Researcher: How does a small helical protein grip a site made largely of loops, where oily side chains lie among lysines and backbone groups that can hydrogen-bond? The target is a bacterial SAM-dependent methyltransferase, and the design is a 63-residue minibinder.

Target: MLLYFLRNPRRIGTLCSSSKELSCAITNNIGLENAQYIAEIGPGLGVFTQEILRKKNKNAQFFAIEINTKIAKKLQEKLMDVEVENESAEKLLQIMKRKQIEYLDVIVSGLPWSVFSQKEQDCLLDCIHEGLRDNGCFATFAYIFPTPQAKKFKKKLFKYFKNVRISKIIWNNFPPAYVYYCKK

Starting binder: MVSKEEAIKMYYKLIRWLRKNGHEKSAAAIEEMKDDEDAVVEFVRDLLEVGGEEVLEILEEVE

Folding the sequences together gives this model.
């Protein structure tokens, strides 16, 4: 069942959820409390977004990038303390320039990396890596069920970042998930 | 490193552990692989790579 849905990614959203435990893990020890510039990529309905808002430095500039117009509008209406950009995450660097942000301290991703082509993964990781300051943190999650795309993404993380750490498995999440903590 | 035979044994141990600990949806989803032994082996090997000692300790709790 779950492997079938990973092979058919448009159905992941009907059975998959991001638990509070996952949102705590992905935002834990990534430097939010001292960050000045924070981005979230693929916030969806804002499960991680709310945890970022709770943990971040109050004075930090925080923006989210959501490609789905309906979701972006709904999220912006729900959460006034985050600037929601309705664009492709491939435009991360252009968005930073418009906001007069030279670097990001922390990037959190809720993107379904396993559904992207290799070219899309490369393009997005190039932008994320370039947008981070030296020693900046990129955090994203994965499900325990392997796919060729998920395996290739994992290998790319270890090539792009100097340090990649993996959380404990979050068994209370469905599907069970874990977090990659990547440092530039 | 982990043989096919060992991976299949670990797979069923994990399913039992998940059910014992209240993770029925995850156990049922994982159990759907049972007739594809290559998928089972790959799943177990990847899980051990990610979870390491945590996964091994879980599997020692179960017969």
């Amino acid at each position: 069942m779950l492997l079938y849905f990973l092979r058919n990614p448009r159905r992941i959203g009907t059975l998959c959820s991001s638990s509070k435990e996952l949102s705590c893990a992905i935002t834990n020890n990534i430097g939010l409390e001292n960050a000045q510039y924070i981005a979230e990529i693929g916030p969806g309905l804002g499960v991680f977004t709310q945890e970022i808002l709770r943990k971040k430095n109050k004075n930090a500039q925080f923006f989210a990038i959501e490609i789905n117009t309906k979701i972006a509008k709904k999220l912006q209406e729900k959460l006034m303390d985050v600037e929601v950009e309705n664009e492709s995450a491939e435009k991360l660097l252009q968005i930073m320039k418009r906001k007069q942000i030279e670097y990001l301290d922390v990037i959190v991703s809720g993107l379904p990396w396993s559904v992207f082509s290799q070219k899309e993964q490369d393009c997005l990781l190039d932008c994320i890596h370039e947008g981070l300051r030296d020693n900046g943190c990129f955090a994203t999650f994965a499900y325990i069920f392997p796919t060729p795309q998920a395996k290739k993404f994992k290998k790319k993380l270890f090539k792009y970042f100097k340090n990649v750490r993996i959380s404990k498995i979050i068994w209370n999440n469905f599907p069970p998930a874990y977090v990659y903590y990547c440092k530039k | 490193m982990v043989s096919k035979e060992e991976a299949i044994k670990m797979y069923y141990k994990l399913i039992r552990w998940l059910r014992k600990n209240g993770h029925e949806k995850s156990a049922a989803a994982i159990e759907e692989m049972k007739d594809d032994e290559d998928a089972v082996v790959e799943f177990v090997r990847d899980l051990l790579e990610v979870g390491g000692e945590e996964v091994l300790e879980i599997l020692e709790e179960v017969e």

Modeller: All structures and outcomes here are computed predictions, unverified by measurement. Initially, binder residues L14, W17, L18, H23, L47 and I58 surround target W171. The binder's third helix covers target I144, F145, I169 and Y178, and its acidic residues pair with target K151 and K154. Each round makes substitutions in the incumbent, the best binder so far.

Researcher: Would the E54Q variant bind more weakly than the starting design, or more strongly?

Modeller: More strongly, by prediction, so it becomes the incumbent. In helix 4, E54 lies against target K168 and hydrogen-bonds to W171 and the I169 backbone. Glutamine loses the bond to W171, keeps the rest and adds packing against I169. A neutral amide may be cheaper than a carboxylate to shield from water there.

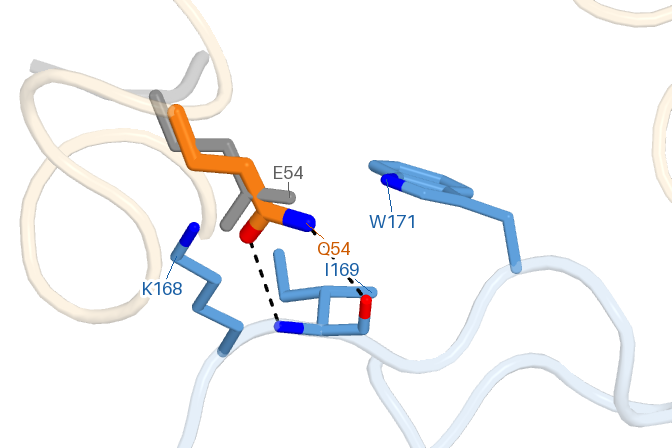
E54Q, with the old side chain in gray, the new in orange, and target K168, I169 and W171 in blue. These views use one predicted model apiece and draw its polar contacts as dashes; the description keeps to bonds found in a majority of the models.

Researcher: Is complex formation favoured or disfavoured by L18V, K25L, A29L and Q54W together?

Modeller: Strongly disfavoured in the model. L29 gains packing against target F145, F174 and P175, while V18 and L25 keep their partners. But W54 gives up the bond to the target's I169 backbone, binder L47 and I58 leave target W171, and V50 leaves target I169. Those losses probably outweigh the added hydrophobic contact.

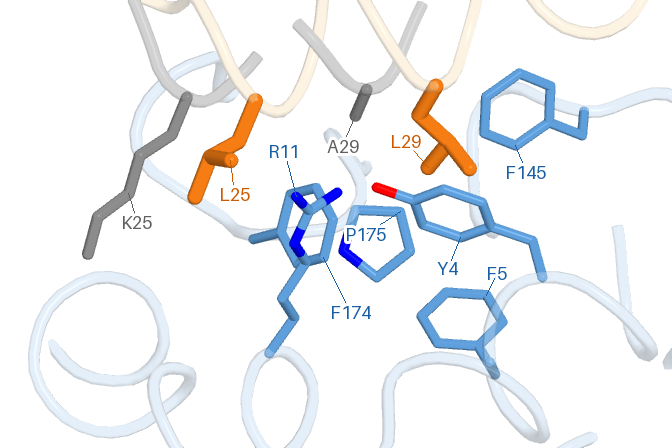
A29L and K25L beside target F145, F174 and P175.

Researcher: Hypothetically, would V50I make the binder worse or better?

Modeller: Neither, as predicted, so the incumbent stays. Both side chains reach from helix 3 to target I169 and Y178, and the extra carbon finds no new partner. Elsewhere, binder I30 loses touch with target F145.

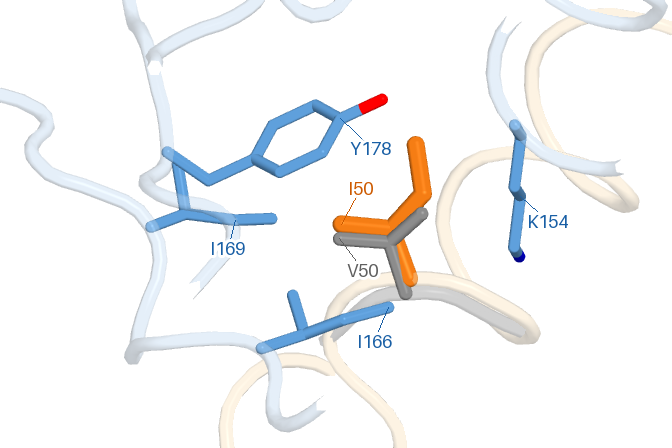
V50I with target I166, I169 and Y178.

Researcher: Assume E32H, E42D, F43W and D46L are introduced. Is binding predicted to drop?

Modeller: Yes, it is predicted to drop steeply. In helix 3, D42 keeps the salt bridge to target K151, W43 gains a bond to the target's I144 backbone, and L46 shifts from target P146 to I144. In helix 2, however, H32 loses the glutamate's bonds to the backbone of target M1 and L2. Binder L14 and I30 also lose packing. An acid may suit the target's amino terminus, though no single substitution can be blamed.

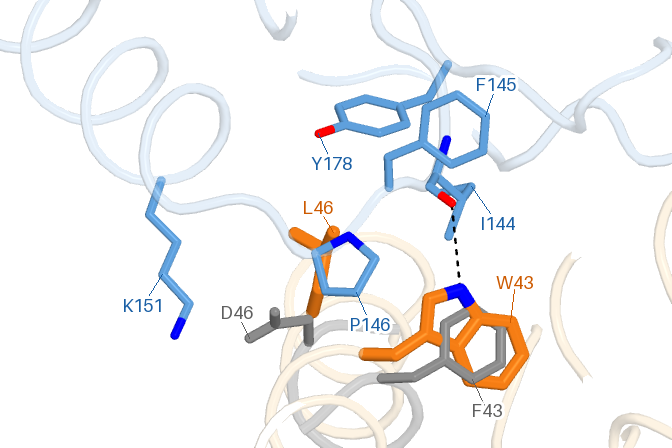
F43W and D46L near target I144, F145 and P146.

Researcher: Rate D46S with I58T: helps, hurts, or neutral?

Modeller: Hurts, according to the prediction. S46 still meets target P146, but in helix 4, T58 only grazes target W171, which isoleucine packs against. A smaller, polar side chain plausibly covers that indole ring less well.

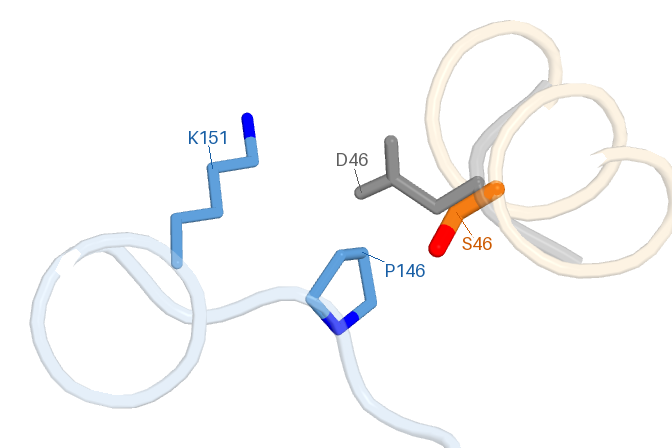
D46S with target P146 and K151.

Researcher: Would a variant with E32R, F43H, L47F and I58M bind more weakly than the incumbent, or more strongly?

Modeller: Far more weakly, the model predicts. It cannot place this variant reliably, so the new contacts are unknown. In the incumbent, E32 bonds to the target's amino-terminal backbone, and F43, L47 and I58 between them cover target I144, I169 and W171. Reversing a charge while reshaping that surface may disturb too much.

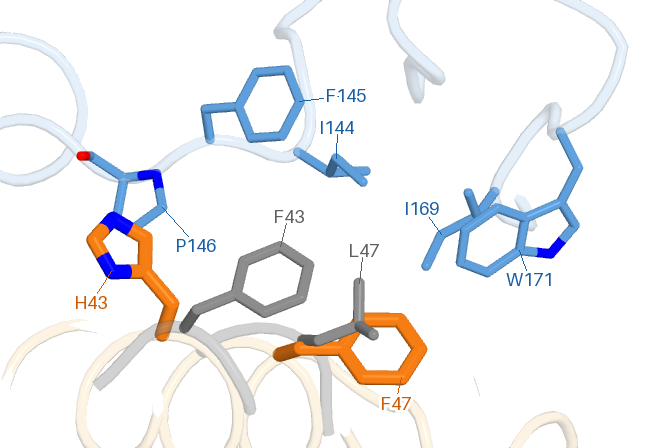
L47F and F43H laid onto the earlier design's pose, with target I144, I169 and W171.

Researcher: Do L14F and Q54R favour or disfavour complex formation?

Modeller: They are expected to disfavour it heavily, and no dependable bound arrangement emerges. Phenylalanine in helix 1 might crowd target W171, where L14 fits, and arginine would bring positive charge near target K168. Both explanations are inferred from the incumbent's contacts.

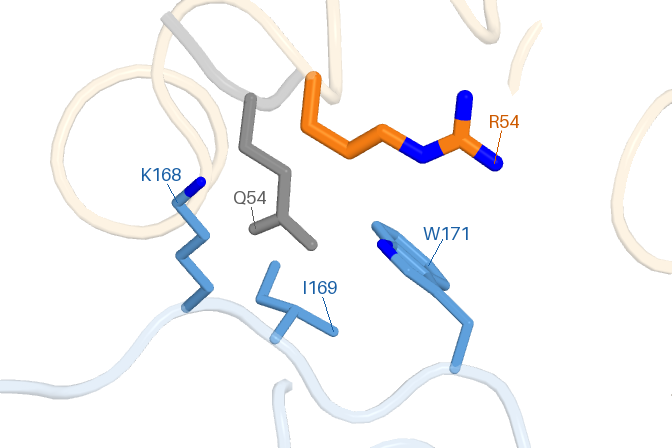
Q54R with target K168, I169 and W171.

Researcher: Would S26F, hypothetically, make binding worse or better?

Modeller: Much worse, in the prediction. S26, in helix 2, touches only target P176, whereas phenylalanine also reaches I144, F145, W171 and F174. Yet binder I30 loses target F145, and E32 loses its bond to the target's L2 backbone. The rigid ring may wedge into the site at its neighbours' expense.

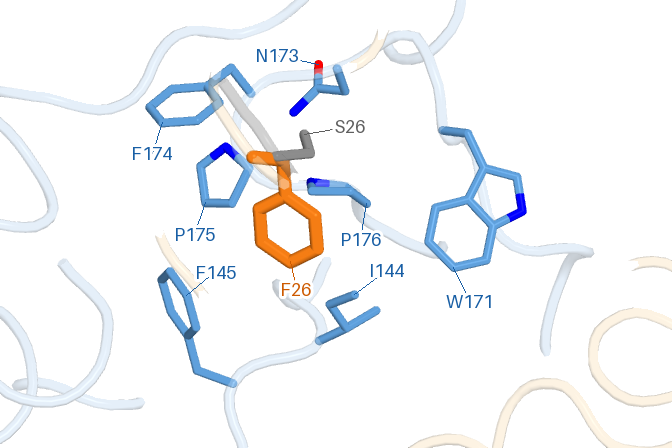
S26F among target I144, F145, W171, F174 and P176.

Researcher: Suppose S26Q and G51S go in. Is binding predicted to drop?

Modeller: No, it is predicted to rise, and both join the incumbent. Q26 keeps target P176, adds F174 and hydrogen-bonds to the backbone of W171 and N173. A flexible side chain with an amide tip seems to suit this loop. S51, in a binder loop, rests against target I169, which glycine hardly reaches. Binder M33 gains target F145, while L47 loses target I169. Either substitution, or both, could carry the improvement.

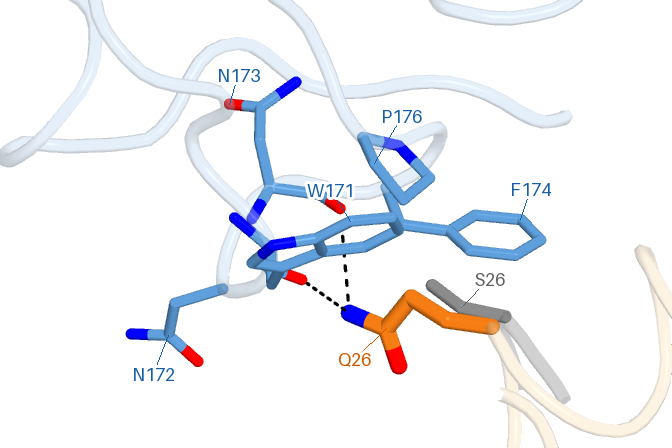
S26Q beside target W171, N173, F174 and P176.

Researcher: How do A29L, D46Q, E49D and S51Y rate: helpful, harmful or neutral?

Modeller: Very harmful to predicted binding. L29 spreads beyond target F174, Q46 stays on target P146, and Y51 gains extensive packing and a bond to the target's S167 backbone. However, the shorter D49 loses the salt bridge to target K154, binder V50 leaves target I169 and Y178, and L47 leaves target W171. The added bulk may lift helix 3 away.

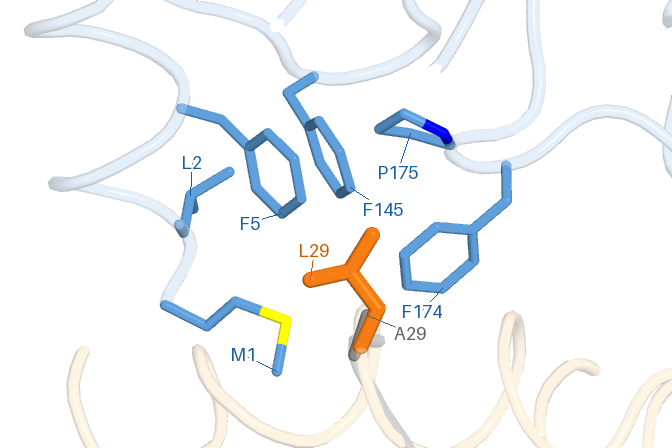
A29L with target M1, F145, F174 and P175.

Researcher: Would E32A, E42Q, S51L and Q54F give weaker or stronger binding than the incumbent's?

Modeller: Much weaker binding is expected. The variant's position on the target is uncertain, but its side chains cannot reproduce the incumbent's polar links: E32 to the backbone of target M1, L2 and L3, E42's salt bridge to target K151, and Q54 to the target's I169 backbone. Losing these together is a plausible cause.

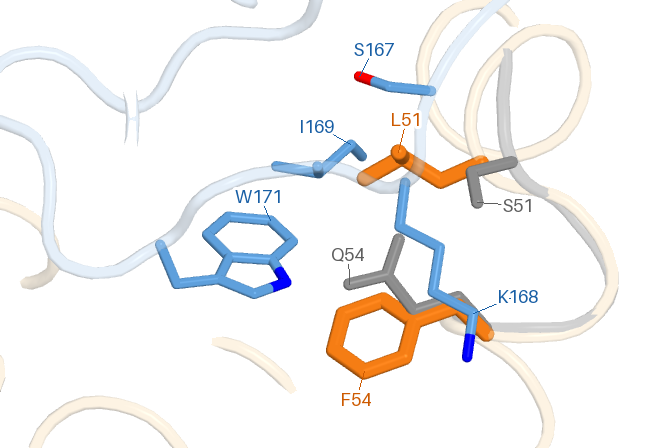
Q54F and S51L superposed on the earlier design's pose, with target S167, K168, I169 and W171.

Researcher: Is the complex favoured or disfavoured by L14P with V50A?

Modeller: Greatly disfavoured, as modelled, with no trustworthy docking. Proline may break helix 1 where L14 meets target W171, and alanine offers less surface than valine to target I169 and Y178.

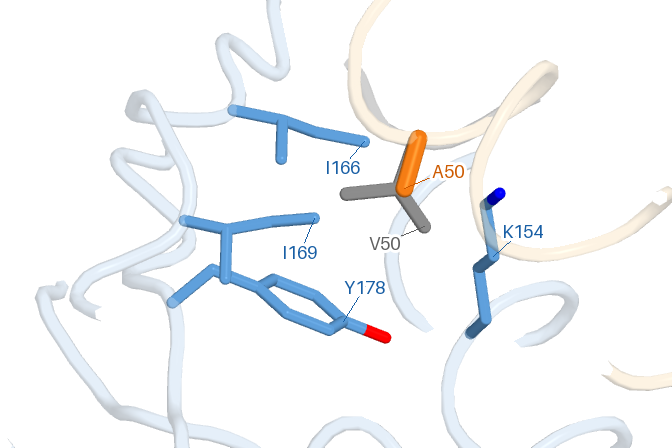
V50A laid onto the earlier design's pose, near target I169 and Y178.

Researcher: Hypothetically, would Q26S and S51D leave the binder worse or better?

Modeller: Far worse, by prediction. Serine at 26 retains only target P176, giving up F174 and the loop's backbone bonds. D51 scarcely reaches target I169 and forms no salt bridge with nearby K168, while binder M33 loses target F145. This supports the Q26 and S51 pair without separating their contributions.

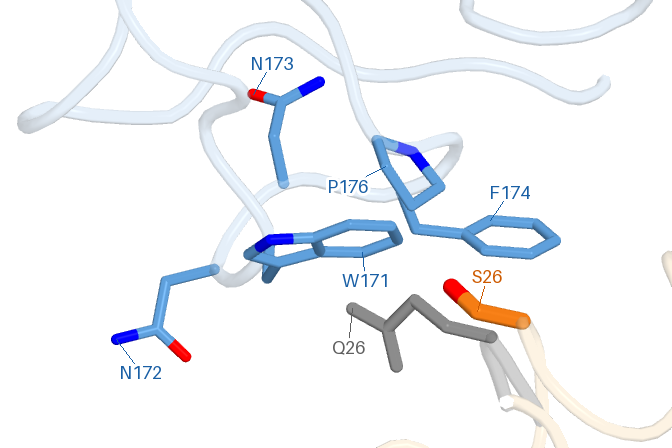
Q26S beside target W171, N173, F174 and P176.

Researcher: Assume K25R, D46N, V50I and G52P are introduced. Does predicted binding drop?

Modeller: No, it is predicted to rise, and all four are carried forward. N46 keeps target P146 and adds a bond to the I144 backbone, perhaps because asparagine can donate a hydrogen bond where aspartate cannot. R25 and I50 keep their predecessors' partners, and position 52, at the start of helix 4, makes no lasting target contact before or after. Binder L47 regains target I169, while I30 loses target I144. V50I alone is neutral in an earlier round, but the credit here belongs to the group.

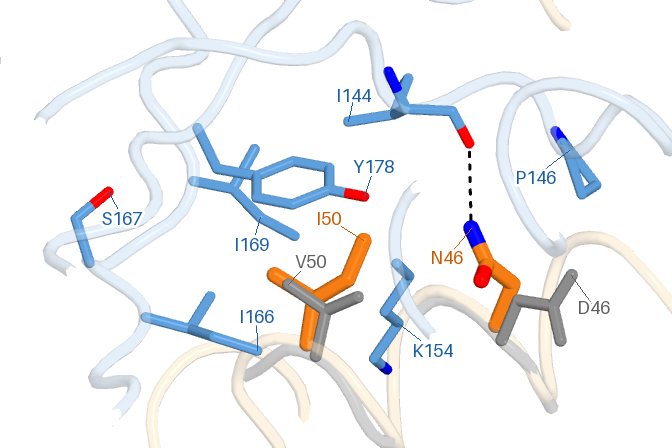
V50I and D46N with target I144, P146, I169 and Y178.

Researcher: Rate L47F, I50W, Q54N and I58L: helps, hurts, or neutral?

Modeller: Hurts badly, in the prediction, and the model finds no convincing placement. Aromatic rings may overfill the space where L47 and I50 meet target I169, and asparagine may be too short to reach that residue's backbone as Q54 does.

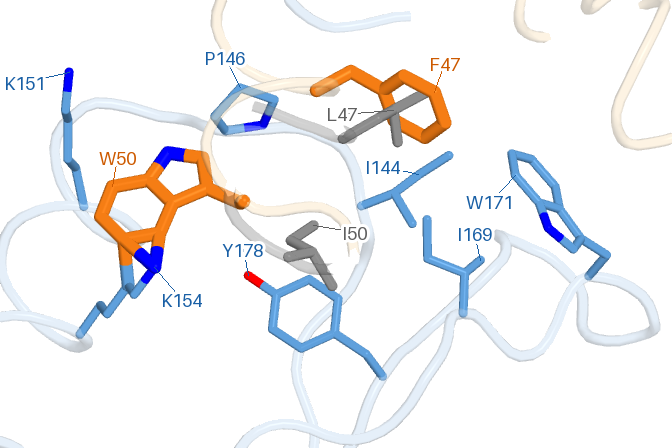
I50W and L47F with target I144, I169, W171 and Y178.

Researcher: Which design is best overall?

Modeller: The one carrying K25R, S26Q, D46N, V50I, G51S, G52P and E54Q. It has a confidently modelled interface and is predicted to bind far better than the start.

Final binder: MVSKEEAIKMYYKLIRWLRKNGHERQAAAIEEMKDDEDAVVEFVRNLLEISPEQVLEILEEVE

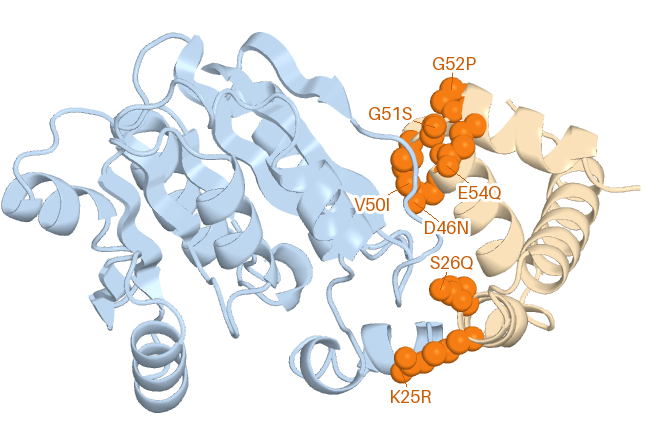
The whole final complex, with the target pale blue, the binder pale orange and side chains that differ from the start as orange spheres.

Researcher: What does this target want from a binder?

Modeller: The predictions favour a closely fitted hydrophobic centre. Binder L14, W17, L18, H23, L47 and I58 enclose target W171, F43 covers target I144 and F145, and valine or isoleucine at 50 meets target I169 and Y178.

Around it, they favour amides that bond to the target's backbone: Q26 to W171 and N173, N46 to I144, and Q54 to I169. Only Q54's benefit is isolated by a single substitution. The best design also has a small serine at 51, and glutamates at 32, 42 and 49 facing the target's amino terminus, K151 and K154.

The predictions argue against phenylalanine at binder position 26. Less specifically, because the substitutions come in groups, they discourage aromatic rings at 47, 50, 51 and 54, removing those glutamates, proline within helix 1, and thinning the cover over target W171. Above all, they disfavour bulk that gains local contacts while displacing the packing and backbone bonds already in place.